How does a small protein cover a β-sheet where greasy side chains lie among charged ones? It has to bury the former while leaving the latter a partner or access to water. That is the problem posed by our target, an SRPBCC family protein from Bacteroidota.

Here is the target: MKKTITAKRISKQAVIKLNDNIKNIFPLFGAFEERKWAEGWNPELIYPETEKIEEGTTFRTSPTFDGESDYLWIVTKYSTEKKLVRYLVITDDRFWTITVQCFQIDENNTKAQITYSFTGLNKNGNIQNKKALNNMFSKNLKDWENEINQYLKM

And here is our starting minibinder: MSLEEVVELLRRLRSMSREELERLIEIAEKEIKENGEDFSENPVDIAEESFSGEETEEEVEKIFEEIEASKLLRKHLEILRSQ

A model of the two together, with the target as the first chain:
């Protein structure tokens, strides 16, 4: 019997409010700037030769779950005009996209929409995606909101 | 290119060593520059609709379209496929 790929896609979105101008907020969602507010975040750059975020920027991070290999990250969209960045993250059992788009609320407040869309490539990947989505969105990314706003006060 | 083929190419891409990835990316960028390809984004690259925050399930086929919107990523997959 021929093996078939059993793939499922699940997604969730959160909206957070950040207490600064959009020009200061949007860069904080770049992979290397996230080190300023996301404790334990340690991306290992592969391309380009310098730490800049552009379409095609490629890096690795350690896996979240035991038994996974390192994650490969590729920036698939980057627009300073649209205040939009999208990442593709690839593992052996699953991959997902992360889209962040920022909107100005007023001079000192910014809304960020963060969307995760997970695709499992097999049964294990589908199970891990549900676990990851539930863990990440249990507080609707309020933890991100708090960490970023705390960083902004420094 | 079929969805199954895209999935297999992504697994190859994930498994490549740092040195292999650096070479692949450099080849892809050089070919894009030499061919004078338009770097305009694919018209399907922006989804402006909001989700309610509820979990949804969708077919994998749409992820293929989003992956194809990046000219650099698309070139990566084409190079891998041709090997």
């Amino acid at each position: 019997m021929k093996k078939t790929i059993t793939a499922k896609r699940i997604s969730k979105q959160a909206v957070i409010k950040l207490n600064d101008n959009i020009k200061n907020i949007f860069p904080l969602f770049g992979a290397f700037e996230e080190r300023k507010w996301a404790e334990g975040w340690n991306p290992e750059l592969i391309y380009p030769e310098t730490e800049k975020i552009e379409e095609g920027t490629t890096f690795r991070t350690s896996p979240t779950f035991d038994g996974e290999s390192d994650y490969l990250w590729i920036v698939t969209k980057y627009s300073t005009e649209k205040k939009l960045v999208r990442y593709l993250v690839i593992t052996d059992d699953r991959f997902w996209t992360i889209t962040v788009q920022c909107f100005q609320i007023d001079e000192n407040n910014t809304k960020a929409q963060i969307t995760y869309s997970f695709t499992g490539l097999n049964k294990n990947g589908n199970i891990q995606n549900k676990k990851a989505l539930n863990n990440m969105f249990s507080k609707n990314l309020k933890d991100w909101e708090n960490e970023i706003n705390q960083y902004l006060k420094m | 290119m079929s969805l199954e083929e895209v999935v297999e190419l992504l697994r190859r891409l994930r498994s490549m060593s740092r040195e292999e990835l650096e070479r692949l990316i450099e080849i892809a960028e050089k070919e894009i520059k030499e061919n004078g390809e338009d770097f305009s984004e694919n018209p399907v690259d922006i989804a402006e609709e909001s989700f309610s925050g509820e979990e949804t399930e969708e077919e994998v086929e749409k992820i293929f379209e989003e992956i194809e919107a990046s000219k650099l990523l698309r070139k990566h997959l084409e190079i891998l496929r041709s090997q």

All structures and binding effects here are computed predictions, not measurements. We compare each variant with the baseline, the best design so far.

## Leu10Trp

With Leu10Trp, the binder's predicted hold on the target loosens sharply. Leu10, in the binder's first helix, rests against target Ile90 and Phe95. With tryptophan, no reliable binding arrangement emerges, perhaps because the indole does not fit.

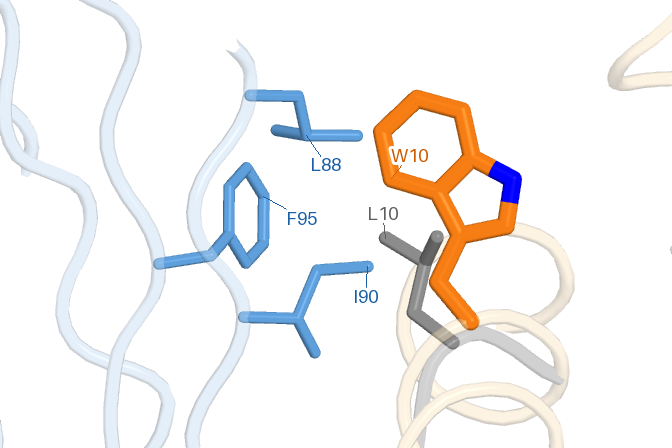
Leu10Trp overlaid on the baseline pose, old side chain gray and new orange, with target Leu88, Ile90 and Phe95 in blue. These views use one predicted model apiece and draw its polar contacts as dashes; some don't hold up in repeat predictions, and the text doesn't count them.

## Glu66Gly

When introduced into this binder, Glu66Gly impairs predicted binding. Glu66, in the third helix, forms a salt bridge with target Arg9. Glycine cannot, and may also weaken the helix; the binder's placement becomes uncertain.

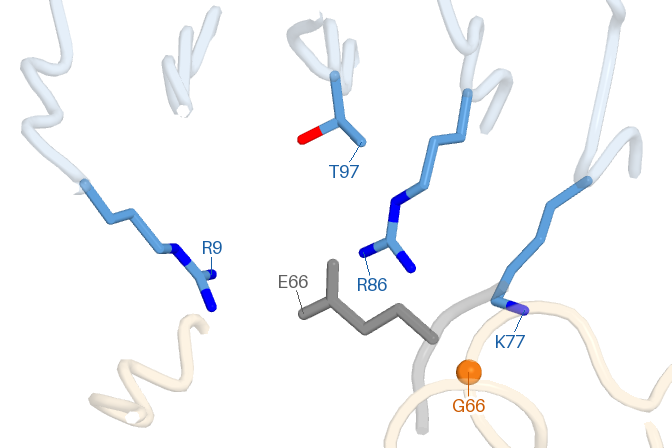
Glu66Gly overlaid on the baseline pose, with target Arg9, Lys77, Arg86 and Thr97.

## Arg11Glu

Per the model, Arg11Glu probably impairs recognition of the target severely. Arg11, in the first helix, hydrogen-bonds to the backbone of target Asp92. Glutamate leaves the pose unresolved, plausibly because it removes a donor and brings negative charge near an acid.

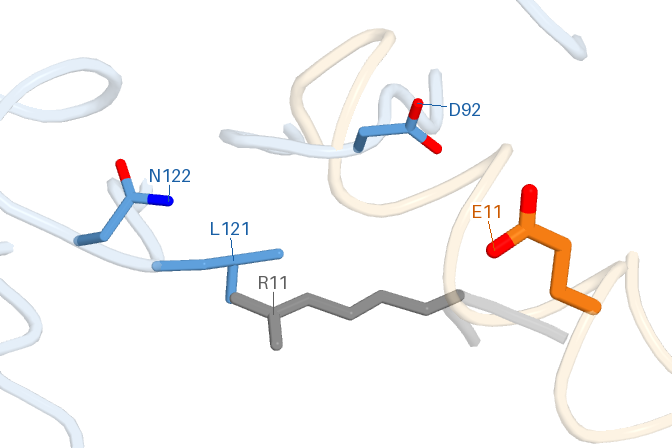
Arg11Glu overlaid on the baseline pose, with target Asp92, Leu121 and Asn122.

## Asp45Glu

With Asp45Glu, the modelled hold loosens. This binder loop residue has no persistent target contact, yet lengthening it leaves the pose in doubt. The contacts do not explain why.

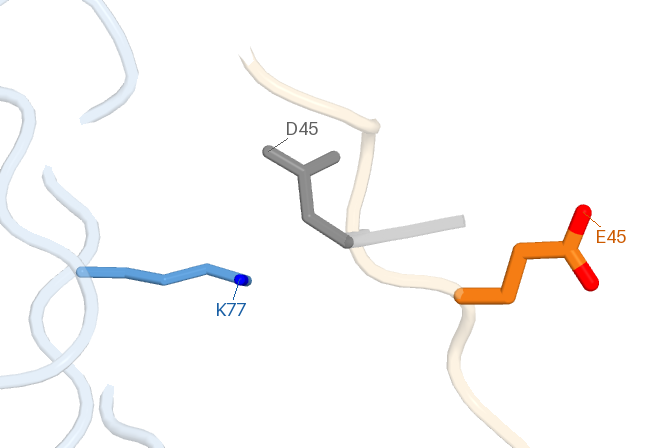
Asp45Glu overlaid on the baseline pose, with target Lys77.

## Glu59Asp

Introducing Glu59Asp greatly improves predicted binding. The loop glutamate has no lasting partner, and aspartate only grazes target Arg9. Nearby, however, binder Glu55 gains a salt bridge to target Lys130, while binder Glu58 gains packing against target Arg9 and a hydrogen bond to Ser11. The shorter side chain may help its neighbours settle. We carry Asp59 forward.

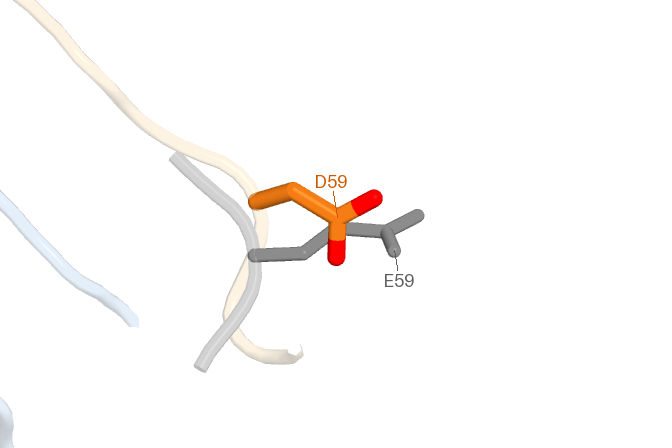
Glu59Asp, with no target residue close enough to draw.

## Glu55Tyr

Per the model, Glu55Tyr probably weakens recognition greatly. This binder loop glutamate pairs with target Lys130 and lies against Leu133. Tyrosine yields no dependable pose, suggesting that a neutral ring cannot replace the charge.

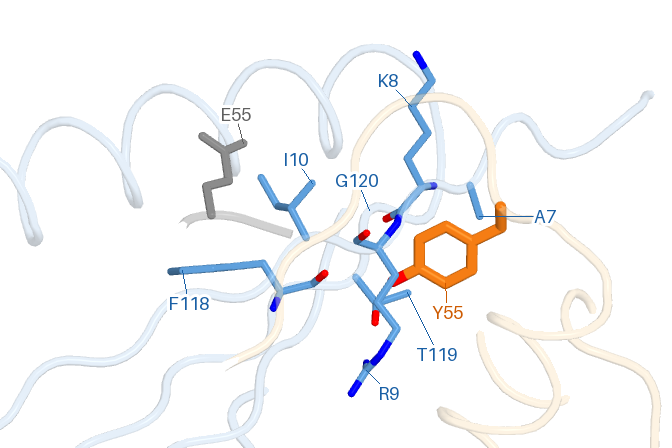
Glu55Tyr overlaid on the baseline pose, with target residues including Lys8, Ile10 and Phe118.

## Leu10Ile

With Leu10Ile, the predicted hold slackens markedly. Leucine meets target Ile90 and Phe95, whereas the isoleucine variant cannot be placed with confidence. The two side chains are isomers, so shape seems to matter.

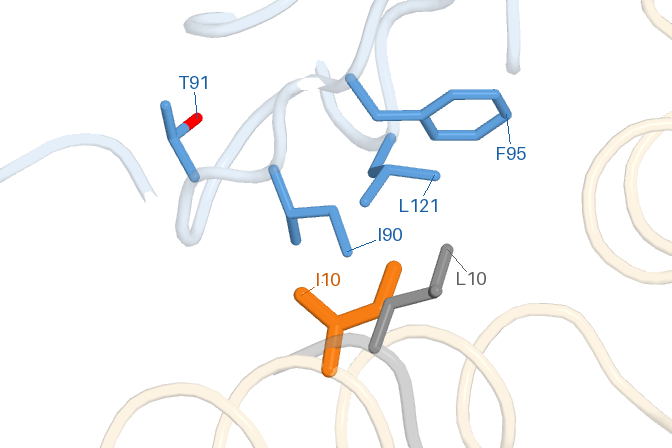
Leu10Ile, with target Ile90, Thr91, Phe95 and Leu121.

## Leu72Val

In this binder, Leu72Val greatly improves computed binding. Leucine, in the fourth helix, only brushes target Glu55 and Gly56. Valine nestles against both, and its backbone hydrogen-bonds to that glutamate. Binder Ala69 and Ser70 also gain hydrogen bonds to target Lys77 and Thr76, respectively. A smaller side chain apparently lets this segment approach more closely. Val72 joins the baseline.

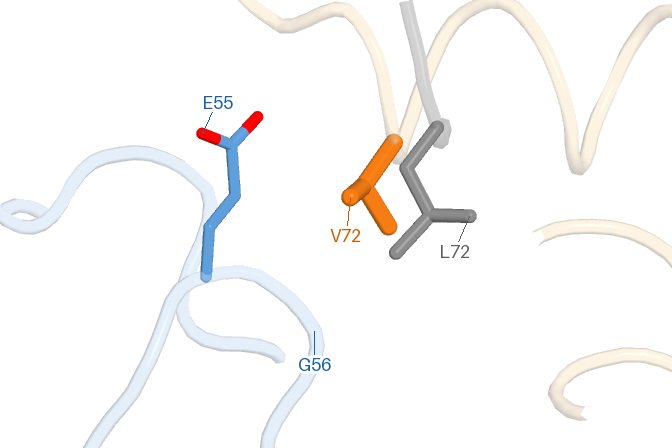
Leu72Val, with target Glu55 and Gly56.

## Ala69Phe

Per the model, Ala69Phe probably impairs recognition badly. This third-helix position loses its backbone hydrogen bond to target Lys77, and the ring merely skims Lys77 and Arg86. Binder Leu13 and Glu58 lose contacts too, so the bulk may disturb the wider fit.

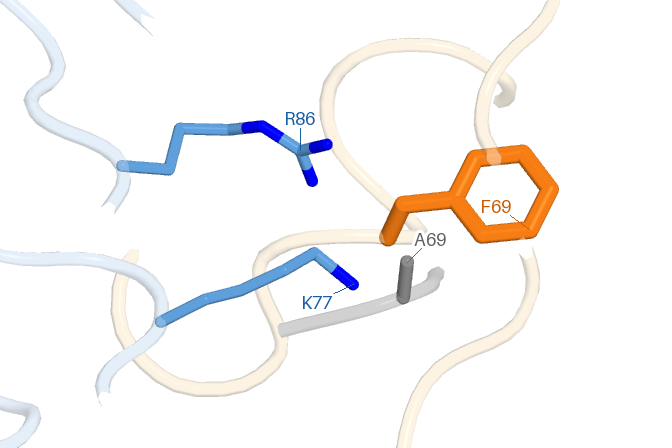
Ala69Phe, with target Lys77 and Arg86.

## Glu66Gln

With Glu66Gln, the predicted hold loosens greatly. In this baseline, binder Glu66 salt-bridges to target Arg9 and hydrogen-bonds to Thr97. Glutamine hydrogen-bonds to both, but the ionic pairing disappears and the binder shifts. Together with the glycine result, this points to a need for negative charge.

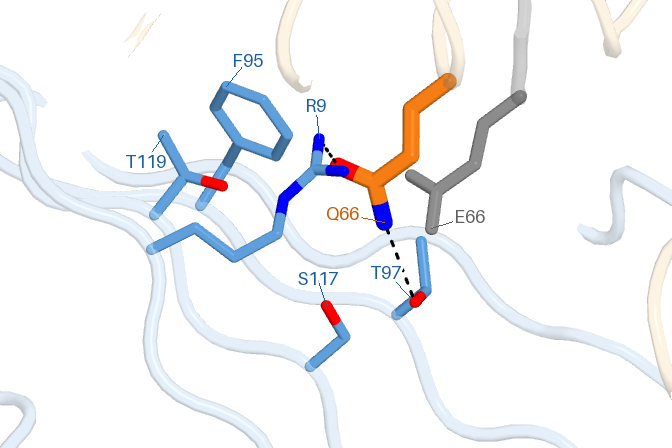
Glu66Gln, with target residues including Arg9, Phe95 and Thr97.

## Val60Ile

Introducing Val60Ile strongly impairs modelled binding. Valine, in the third helix, sits against target Ala7 and Lys8, while isoleucine keeps no stable contact. Binder Glu58 also loses its hydrogen bond to target Ser11. There may be no room for the extra carbon.

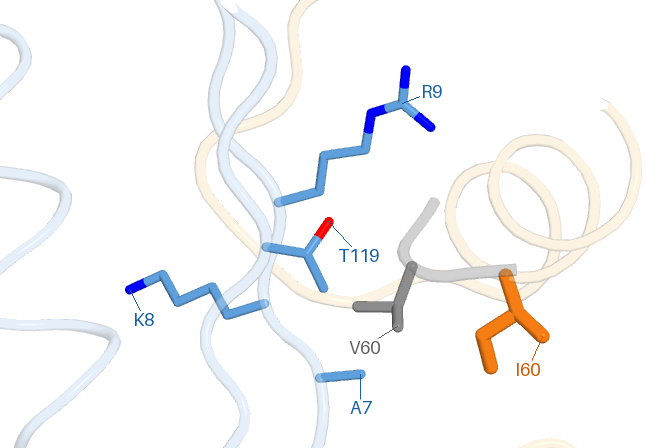
Val60Ile, with target Ala7, Lys8, Arg9 and Thr119.

## Leu13Tyr

Per the model, Leu13Tyr probably harms recognition severely. Leucine, in the first helix, touches target Ile90, and tyrosine reaches target Leu72 as well. But the binder moves, and its Glu55 and Glu58 lose contacts. The local gain seems to cost more elsewhere.

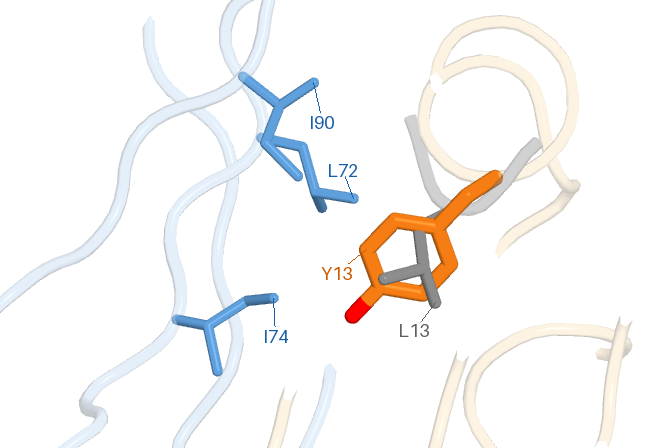
Leu13Tyr, with target Leu72, Ile74 and Ile90.

## Leu10Ile on the current baseline

With Leu10Ile, now alongside Val72, the predicted hold again loosens sharply. This time isoleucine meets target Ile90 and Phe95 just as leucine does, so the contacts offer no explanation. Its β-branching may suit the helix less well.

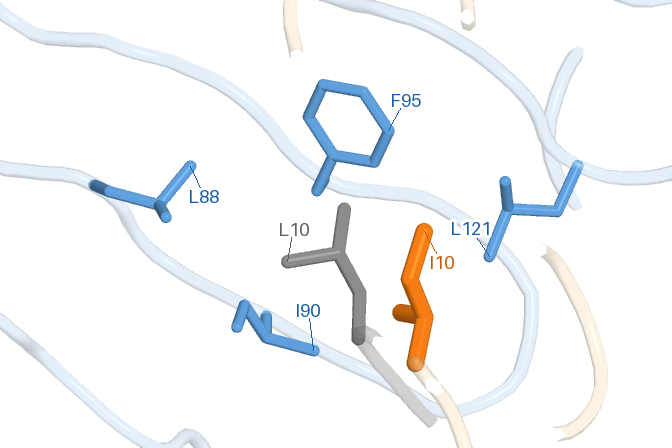
Leu10Ile, with target Leu88, Ile90, Phe95 and Leu121.

## Leu3Phe

When introduced into this binder, Leu3Phe improves predicted binding. Leucine, early in the first helix, makes no consistent contact. Phenylalanine reaches target Ala7, Thr119 and Leu121, presumably burying nonpolar surface that leucine leaves open. We keep Phe3.

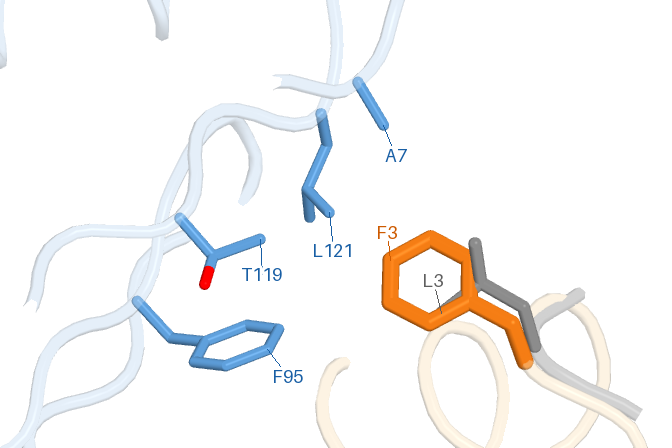
Leu3Phe, with target Ala7, Phe95, Thr119 and Leu121.

## Val72Leu

Per the model, the reversion Val72Leu probably impairs recognition greatly. Close packing against target Glu55 and Gly56 fades, the backbone hydrogen bond goes, and the binder shifts. This supports our inference that leucine is too long here.

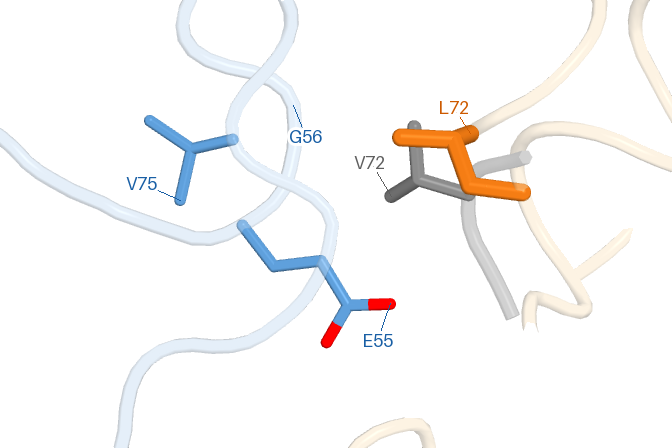
Val72Leu, with target Glu55, Gly56 and Val75.

## Glu57Met

With Glu57Met, the computed hold weakens drastically. Glutamate, in the binder's short strand, lies against target Lys8; methionine only glances off target Lys3 and Thr6. The pose changes, trading one salt bridge for others. An acid near that Lys8 may help align the strand.

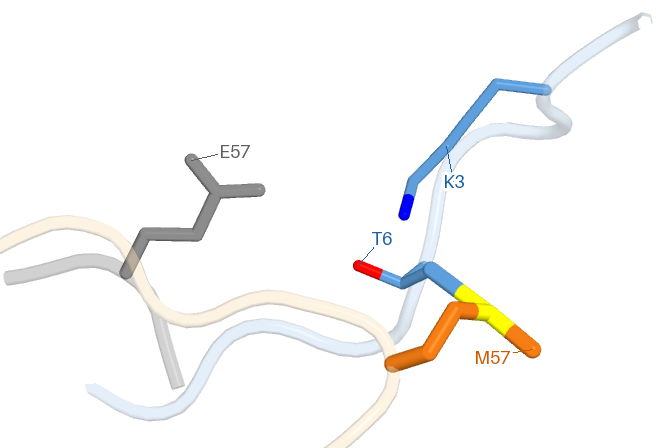
Glu57Met, with the baseline binder overlaid on the new pose beside target Lys3 and Thr6.

## Arg11Lys

Introducing Arg11Lys has essentially no effect on predicted binding. Lysine gives up the hydrogen bond to target Asp92 and only lightly touches Asp92 and Leu121. Given the glutamate result, positive charge seems to matter more than that bond.

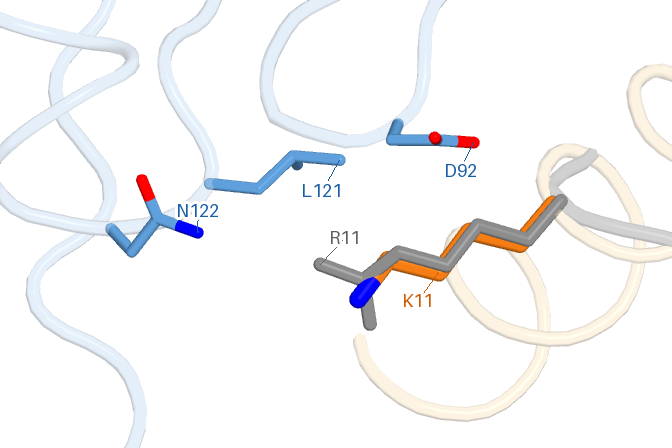
Arg11Lys, with target Asp92, Leu121 and Asn122.

## Arg14Phe

Per the model, Arg14Phe probably damages recognition severely. Arg14, in the first helix, salt-bridges to target Asp92, hydrogen-bonds to the Asp70 backbone and lies along target Leu72, Ile90 and Thr91. Phenylalanine gives no credible pose, likely because a ring cannot supply those polar interactions.

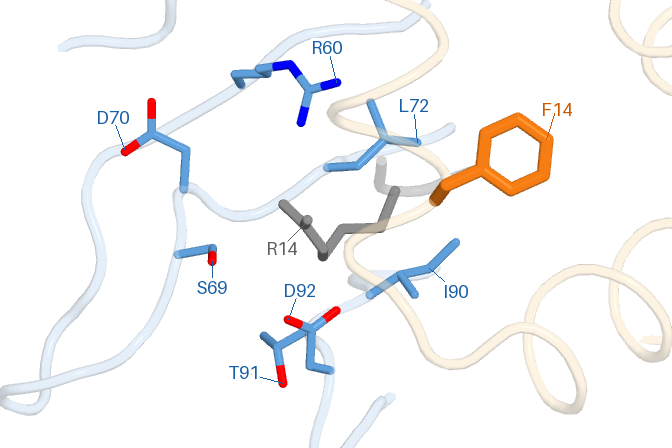
Arg14Phe overlaid on the baseline pose, with target residues including Arg60, Asp70, Ile90 and Asp92.

## The design and its lessons

The best design carries Leu3Phe/Glu59Asp/Leu72Val and is predicted to bind far better than the start: MSFEEVVELLRRLRSMSREELERLIEIAEKEIKENGEDFSENPVDIAEESFSGEETEEDVEKIFEEIEASKVLRKHLEILRSQ

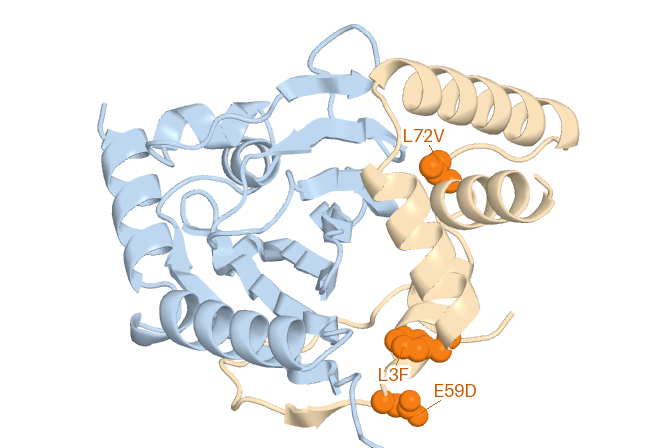
The final complex, target pale blue and binder pale orange, with the Leu3Phe/Glu59Asp/Leu72Val side chains as orange spheres.

So what does this target want? Along the binder's first helix, the predictions favor phenylalanine at 3 against target Leu121, and leucines at 10 and 13 against target Ile90. Near target Asp92, they favor arginine at binder position 14 and either arginine or lysine at 11. The second helix covers target Ile46 and Tyr47, though no substitution tests it.

The binder's short strand pairs backbone to backbone with target Arg9 and Ser11. Around this basic region, the predictions favor glutamates at binder positions 55, 57 and 66 and aspartate at 59, with the untested Glu58 also engaging target Arg9. Compact side chains are preferred at 60, 69 and 72: valine, alanine and valine.

The predictions argue against neutralizing salt bridges, placing an acid at 11, or adding bulk where the chains already meet. Even conservative substitutions can be costly, as at binder positions 10, 45 and 60.